The starting design was a nanobody against an XRE family transcriptional regulator from Staphylococcus, seated on two of the target's helices and the loops that follow them.

Target sequence: MNGINDVKKTLQLLLESDITSYQIEKETRVSRAKIGRLRNGKNKIEDLTLDTAEKLYNYQKELEKDESKD

Starting nanobody, numbered sequentially along the chain: QVQLQESGGGLVQPGGSLRLSCAASGTLSSISLIGWYRQAPGKERELVASITRRGRANYAESVEGRFTISRDNVKNTLYLQMNSLKPEDTAMYYCRDIYGKSWGQGTQVTVSS

The predicted pose of the binder on its target:
């Protein structure tokens, strides 16, 4: 499904970012330990619950939004 | 704080090609996610393509297969190769340091016969 590929690609952008795992936890309520395991390859994006994936996906999409439109 | 300047826009016929450039004043390799947005008249800016420091590229569905984003960290320049251009690609194109929330000033692309 193209939607699943979009989620995976979007999460990969966030995981590759310089945003600290602490900041991601603060904004998404996904634990920084879980973020760390994703970043070091001990856990796979494909194995996330839909709830966790959605939280991370929405955060990355919010970061991509144009916030300077005024 | 990175300053960004776009260039390479212009008038082109449908089916033509253009290559946009975005020069970064600082070190491009320090930007973890940089991308191209576009804004057509009367519409909101939309993300067209993005690329990570490691070279992972993502594209909007409307341009996938026609546009290629790339970065040259030695020259501190981001590129957007636009092929098979259509009238609906007409827009002001901006580069953006996505997480740093810095924008360039834009370059106009007009696709018209």
């Amino acid at each position: 499904m193209n939607g699943i590929n979009d989620v995976k690609k979007t999460l990969q952008l966030l995981l590759e970012s310089d945003i600290t795992s602490y900041q991601i936890e603060k904004e998404t309520r996904v634990s920084r330990a879980k973020i760390g395991r994703l970043r070091n390859g001990k856990n796979k994006i494909e194995d996330l619950t839909l709830d966790t994936a959605e939280k991370l996906y929405n955060y990355q999409k919010e970061l991509e939004k144009d916030e300077s439109k005024d | 704080q990175v300053q960004l300047q776009e260039s390479g826009g212009g008038l082109v016929q449908p089916g033509g090609s253009l290559r946009l450039s975005c020069a970064a004043s600082g070190t491009l390799s320090s930007i973890s996610l940089i991308g191209w947005y576009r804004q057509a008249p009367g519409k909101e800016r939309e993300l067209v393509a993005s690329i990570t420091r490691r070279g992972r590229a993502n594209y909007a569905e409307s341009v996938e297969g026609r546009f290629t984003i790339s970065r040259d960290n030695v020259k501190n320049t981001l590129y957007l190769q636009m092929n098979s251009l259509k009238p609906e690609d007409t827009a002001m194109y901006y580069c953006r340091d996505i997480y740093g929330k810095s924008w360039g000033q834009g370059t106009q692309v007009t696709v018209s016969s």

The binder's CDR1 and CDR2 lay along the target's K9 to D18, a stretch with hydrophobic L13 near acidic E16 and D18. CDR3 reached between the target's I19 and L63 and, with framework residues Y37, R45, L47 and W103, met the target's tail from E64 to E67. All structures and effects on binding here are a prediction model's estimates, and none was measured.

The first variant was S32->G + S50->G. Binder S32 in CDR1 had grazed the target's S17 and D18, and S50 in CDR2 had brushed its L13. The variant ranked far worse, with no reliable pose. Such light contacts hardly explain that, though two glycines may have loosened the binder's backbone.

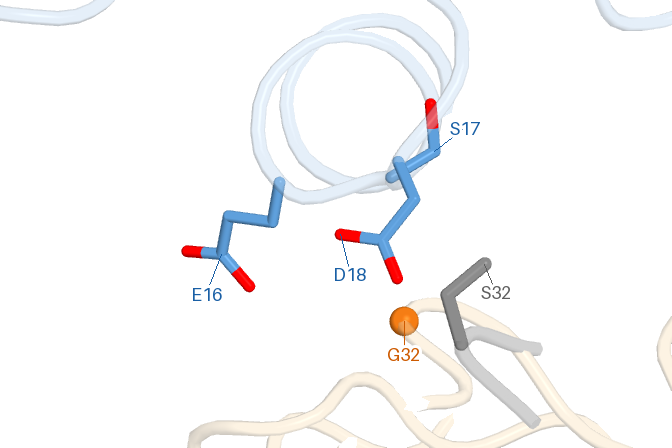
S32->G near target E16, S17 and D18, with the old side chain gray, the new one orange and target residues blue. The close-ups each come from a single predicted structure, whose polar contacts are dashed; the text follows the consensus of the predictions, so the two can differ.

In T52->I + Y99->H, binder T52 had hydrogen-bonded to the target's E16. Y99 in CDR3 had rested against target S17, I19, Q60 and L63, with hydrogen bonds to Q60 and the L13 backbone. The modelled interface deteriorated sharply, and its geometry became uncertain. Isoleucine cannot hydrogen-bond through its side chain and histidine is shorter than tyrosine, so either could be responsible.

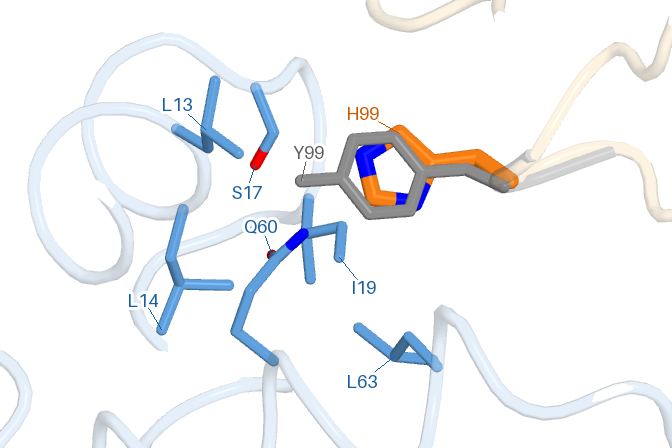
Y99->H, laid onto the earlier pose, among target L13, I19, Q60 and L63.

T52->N + R56->H changed two CDR2 neighbors of the target's E16: T52 had hydrogen-bonded to it, while R56 had formed a salt bridge with it and leaned on Q12. This variant was predicted to bind much more tightly and became the running best. N52 kept the E16 bond and added packing on target L13, and H56 hydrogen-bonded to both Q12 and E16, although binder N58 lost touch with L13. Compact polar side chains may fit this helix face better than a long arginine, but the two contributions were not separated.

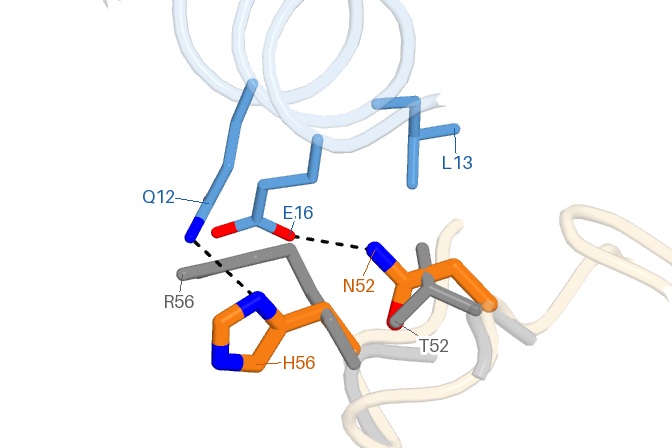
T52->N + R56->H beside target Q12, L13 and E16.

With N52 and H56 carried forward, S32->Y + R54->N replaced a serine that skimmed target E16 to D18 and a CDR2 arginine salt-bridged to E16. By the model, it was far less likely to bind. No dependable pose emerged; tyrosine may have crowded the target's loop, and asparagine offered no charge.

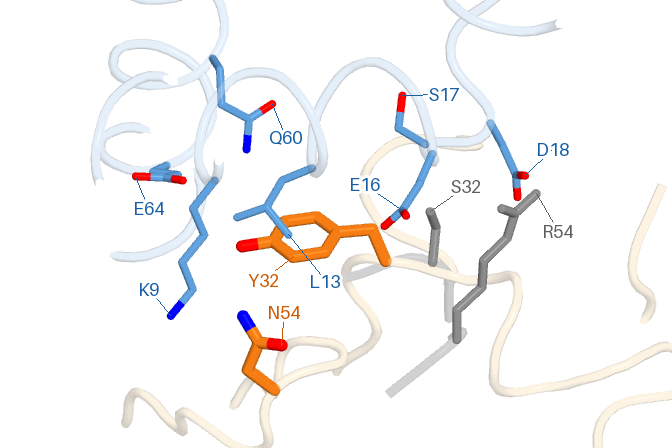
S32->Y + R54->N, with target E16, S17 and D18 among the residues drawn.

R53->Y + R54->N exchanged the binder arginines paired with target D18 and E16, respectively. The modelled interaction got much weaker. Y53 hydrogen-bonded to the E16 backbone, and N54 only grazed that residue. Losing both salt bridges to this acidic patch was the likely cost.

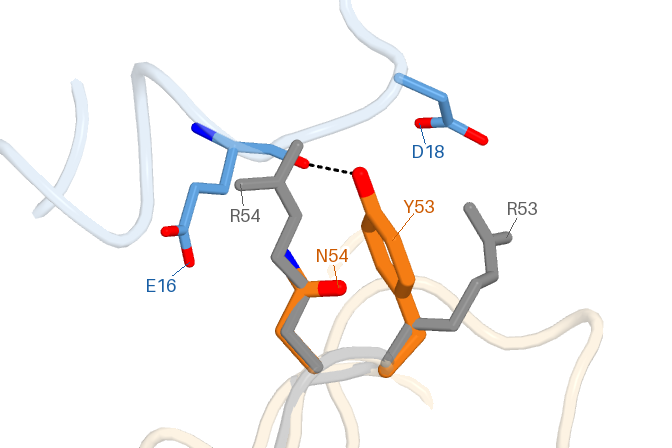
R53->Y + R54->N beside target E16 and D18.

In CDR3, R96->Y + I98->V altered an arginine that hydrogen-bonded to the backbone of target E64 and K65, and an isoleucine that lay against E64. The result ranked far below the running best and could not be placed with confidence. Tyrosine probably could not reproduce arginine's several hydrogen-bond donors, and valine has less reach than isoleucine.

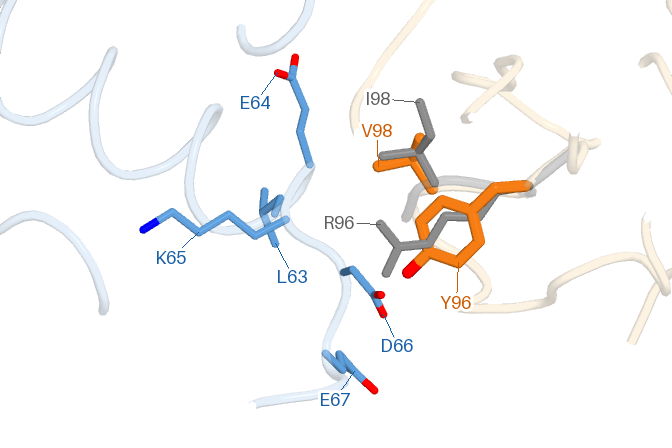
R96->Y + I98->V, laid onto the earlier pose, along target L63 to E67.

N52->T + N58->D restored the original threonine where N52 had touched target L13 and E16, and put an acid where N58 had packed on K9. Predicted binding was much weaker, with no settled pose. The reversion may have given up the L13 packing, and added negative charge may suit this largely acidic site poorly, even beside a lysine.

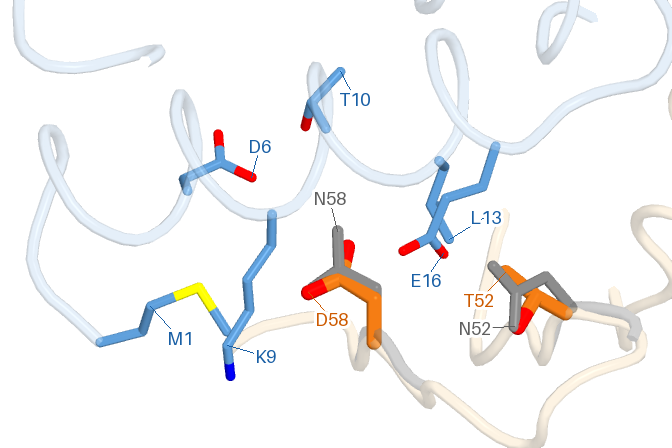
N52->T + N58->D, laid onto the earlier pose, near target K9, L13 and E16.

N58->L + Y99->L put leucines in place of the asparagine on target K9 and the tyrosine among S17, I19, Q60 and L63. The modelled interface deteriorated badly, leaving the pose in doubt. Leucine is hydrophobic but lacks tyrosine's flat ring and hydroxyl, which may have mattered more than the change at 58.

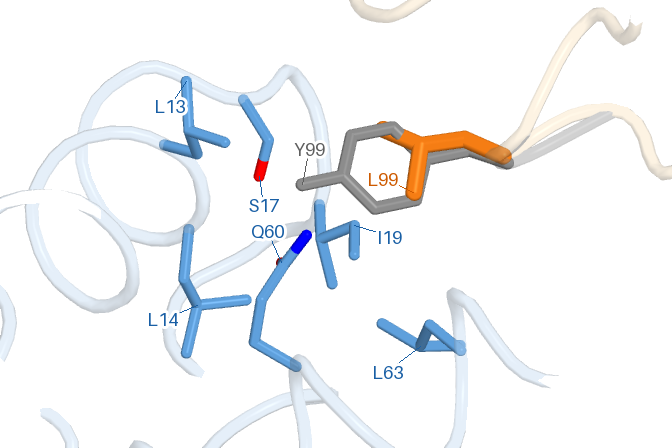
Y99->L, laid onto the earlier pose, among target S17, I19, Q60 and L63.

H56->Y + R96->W enlarged the ring bonded to target Q12 and E16 and replaced the arginine holding the E64 and K65 backbone. This pair ranked far worse. The model found no convincing arrangement, perhaps because bulky aromatics disrupted hydrogen bonds at both ends of the site.

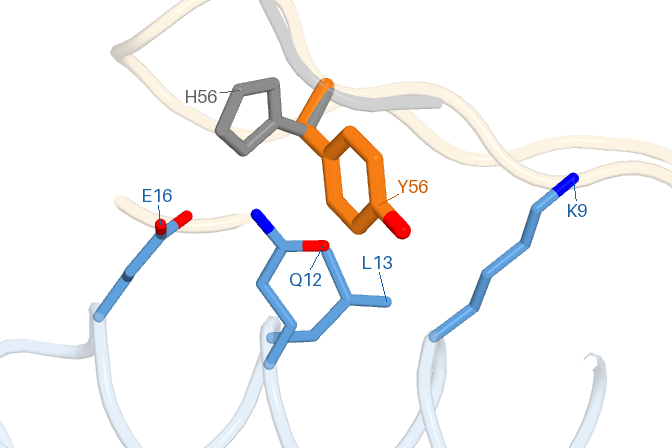
H56->Y, laid onto the earlier pose, near target Q12, L13 and E16.

R54->E + H56->T reversed the charge that paired with target E16 and shrank the side chain bonded to Q12 and E16. The ranking was essentially unchanged, and the running best was retained. E54 still packed on E16, while T56 made both hydrogen bonds and touched Q12 and L13. The salt bridge at 54 therefore seemed dispensable, unless threonine compensated for it, which casts more suspicion on the partners of R54->N in the earlier variants.

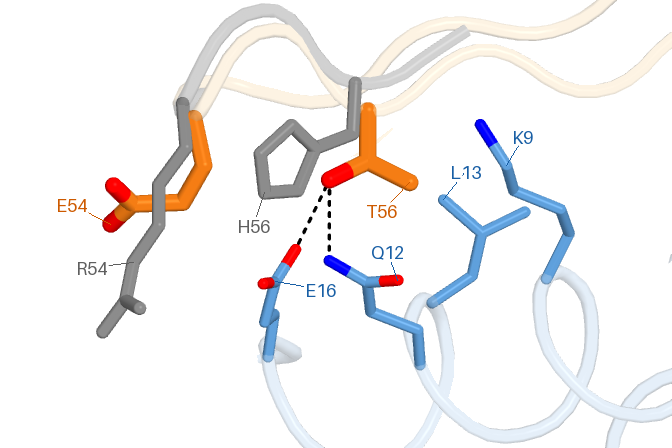
R54->E + H56->T beside target Q12, L13 and E16.

Y99->V + K101->G shortened the CDR3 tyrosine lying between target I19 and L63 and removed a lysine salt-bridged to E67. The variant was much less likely to bind, by the model, and had no trustworthy pose. Valine presumably left the tyrosine's space underfilled, while glycine gave up a charge pair.

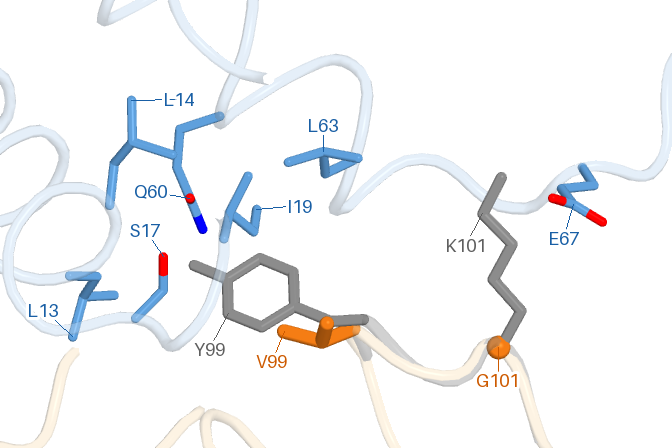
Y99->V + K101->G, laid onto the earlier pose, with target I19, Q60, L63 and E67.

In L33->W + R53->Y, the CDR1 leucine had packed on target L13 and the arginine had paired with D18. The modelled interaction weakened greatly, and no clear pose remained. Tryptophan may have been too large against L13, and this was another setback involving loss of the D18 salt bridge.

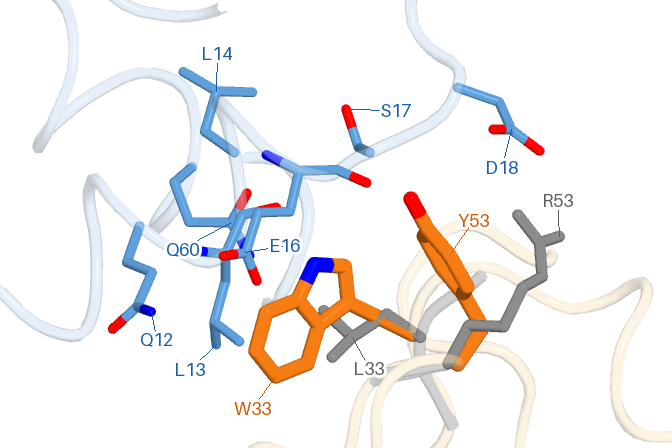
L33->W + R53->Y, laid onto the earlier pose, near target L13, E16 and D18.

N52->T + H56->K replaced the binder residues that shared target E16 and also touched L13 and Q12, respectively. It ranked far worse, without a reliable placement. Threonine with a long basic side chain resembled the starting pair, again suggesting that fit counted for more than positive charge here.

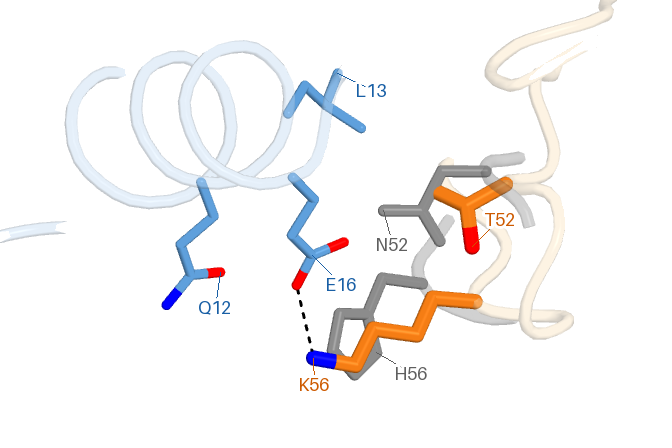
N52->T + H56->K beside target Q12, L13 and E16.

R54->F + I98->G took away the arginine paired with target E16 and the isoleucine resting on E64. Binding was predicted to be far weaker, and the pose was unresolved. Phenylalanine may have sat poorly beside a carboxylate, or glycine may have made CDR3 too flexible next to Y99.

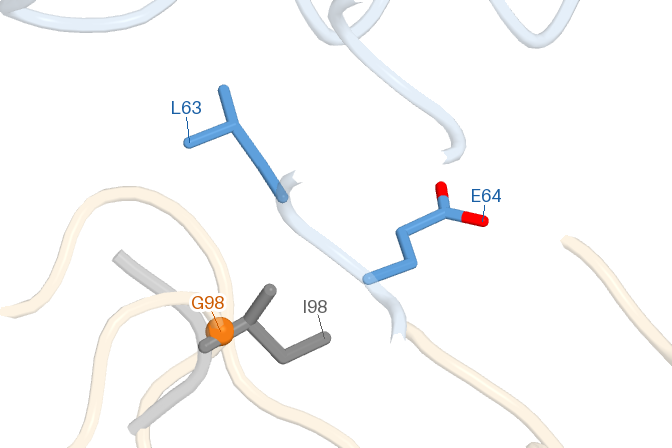
I98->G, laid onto the earlier pose, beside target L63 and E64.

S32->F + A57->L enlarged two small binder residues that had only skimmed the target, at E16 to D18 and at K9, respectively. The modelled interface deteriorated severely, with no credible pose. There may have been too little room for hydrophobic bulk at these polar margins.

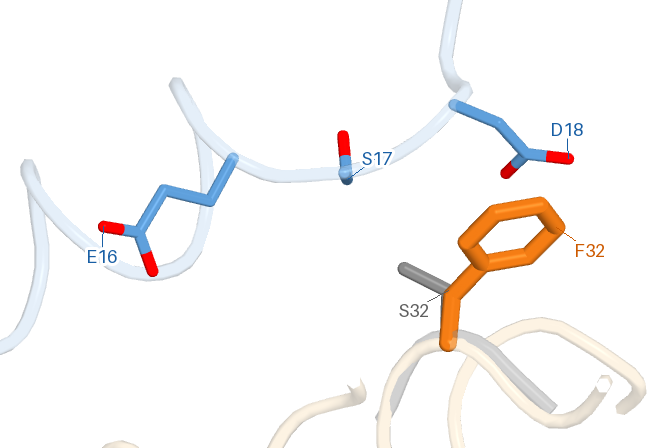
S32->F near target E16, S17 and D18.

S50->M + R54->K lengthened the serine that brushed target L13 and swapped the arginine paired with E16 for another base. The variant was predicted to bind more tightly and became the running best. M50 packed on both L13 and E64 of the target, K54 touched E16 without a salt bridge, and binder I98 lost its E64 contact. Flexible, nonpolar methionine plausibly filled space between the helices, although neither substitution was tried alone.

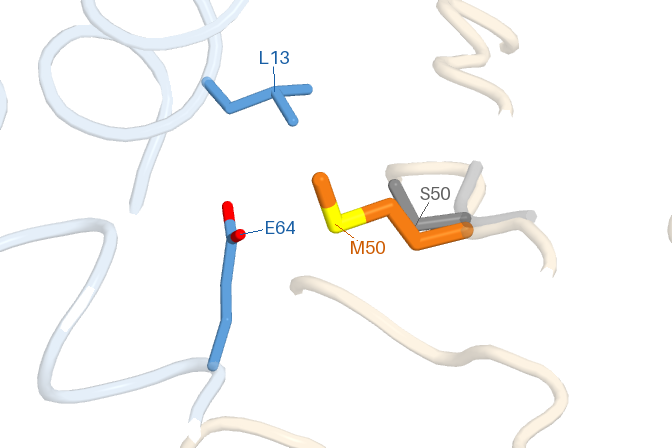
S50->M beside target L13 and E64.

On that background, N58->H + Y99->D changed the asparagine against target K9 and the tyrosine contacting S17, I19, Q60 and L63. It ranked far worse and yielded no confident geometry. Aspartate would have put a short, charged side chain in partly hydrophobic surroundings, a likely penalty whatever histidine contributed.

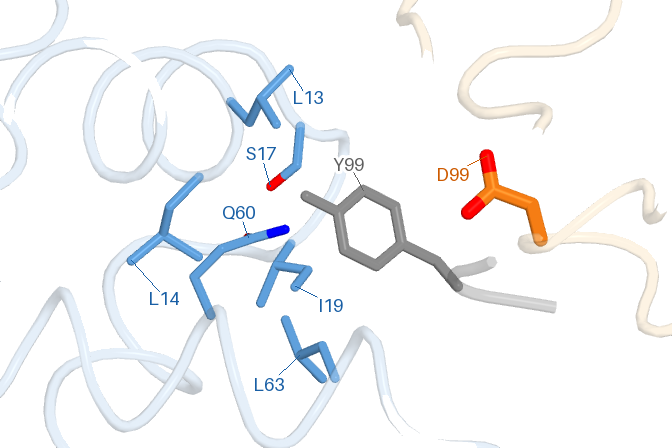
Y99->D among target S17, I19, Q60 and L63.

The best design overall carried S50->M + T52->N + R54->K + R56->H. It ranked far better than the start, though its predicted interface was only moderately confident.

Final nanobody: QVQLQESGGGLVQPGGSLRLSCAASGTLSSISLIGWYRQAPGKERELVAMINRKGHANYAESVEGRFTISRDNVKNTLYLQMNSLKPEDTAMYYCRDIYGKSWGQGTQVTVSS

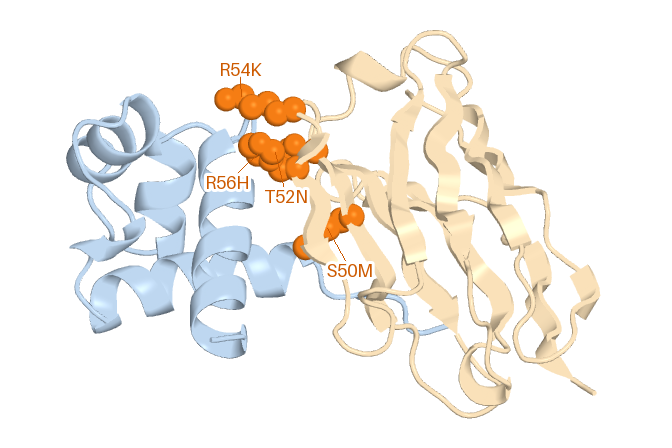
The final complex, with the target pale blue, the binder pale orange and side chains that differ from the start as orange spheres.

The predictions favor covering the target's L13 with moderately sized side chains, supplied by binder L33, M50 and N52, and meeting target E16 with compact hydrogen-bonding residues: asparagine at 52 and histidine, or possibly threonine, at 56. They favor tyrosine at binder 99, against target I19, Q60 and L63, since every variant replacing it fared far worse. The favored design also kept R53 on target D18, R96 on the tail's backbone, and R45 and K101 on target D66 and E67, whereas binder 54 appeared not to need a salt bridge.

The predictions argue against large aromatics at binder 32, 33, 53 and 96, glycines in the binding loops, and smaller residues at 99. Because all substitutions came in pairs, these preferences for individual positions remain inferences.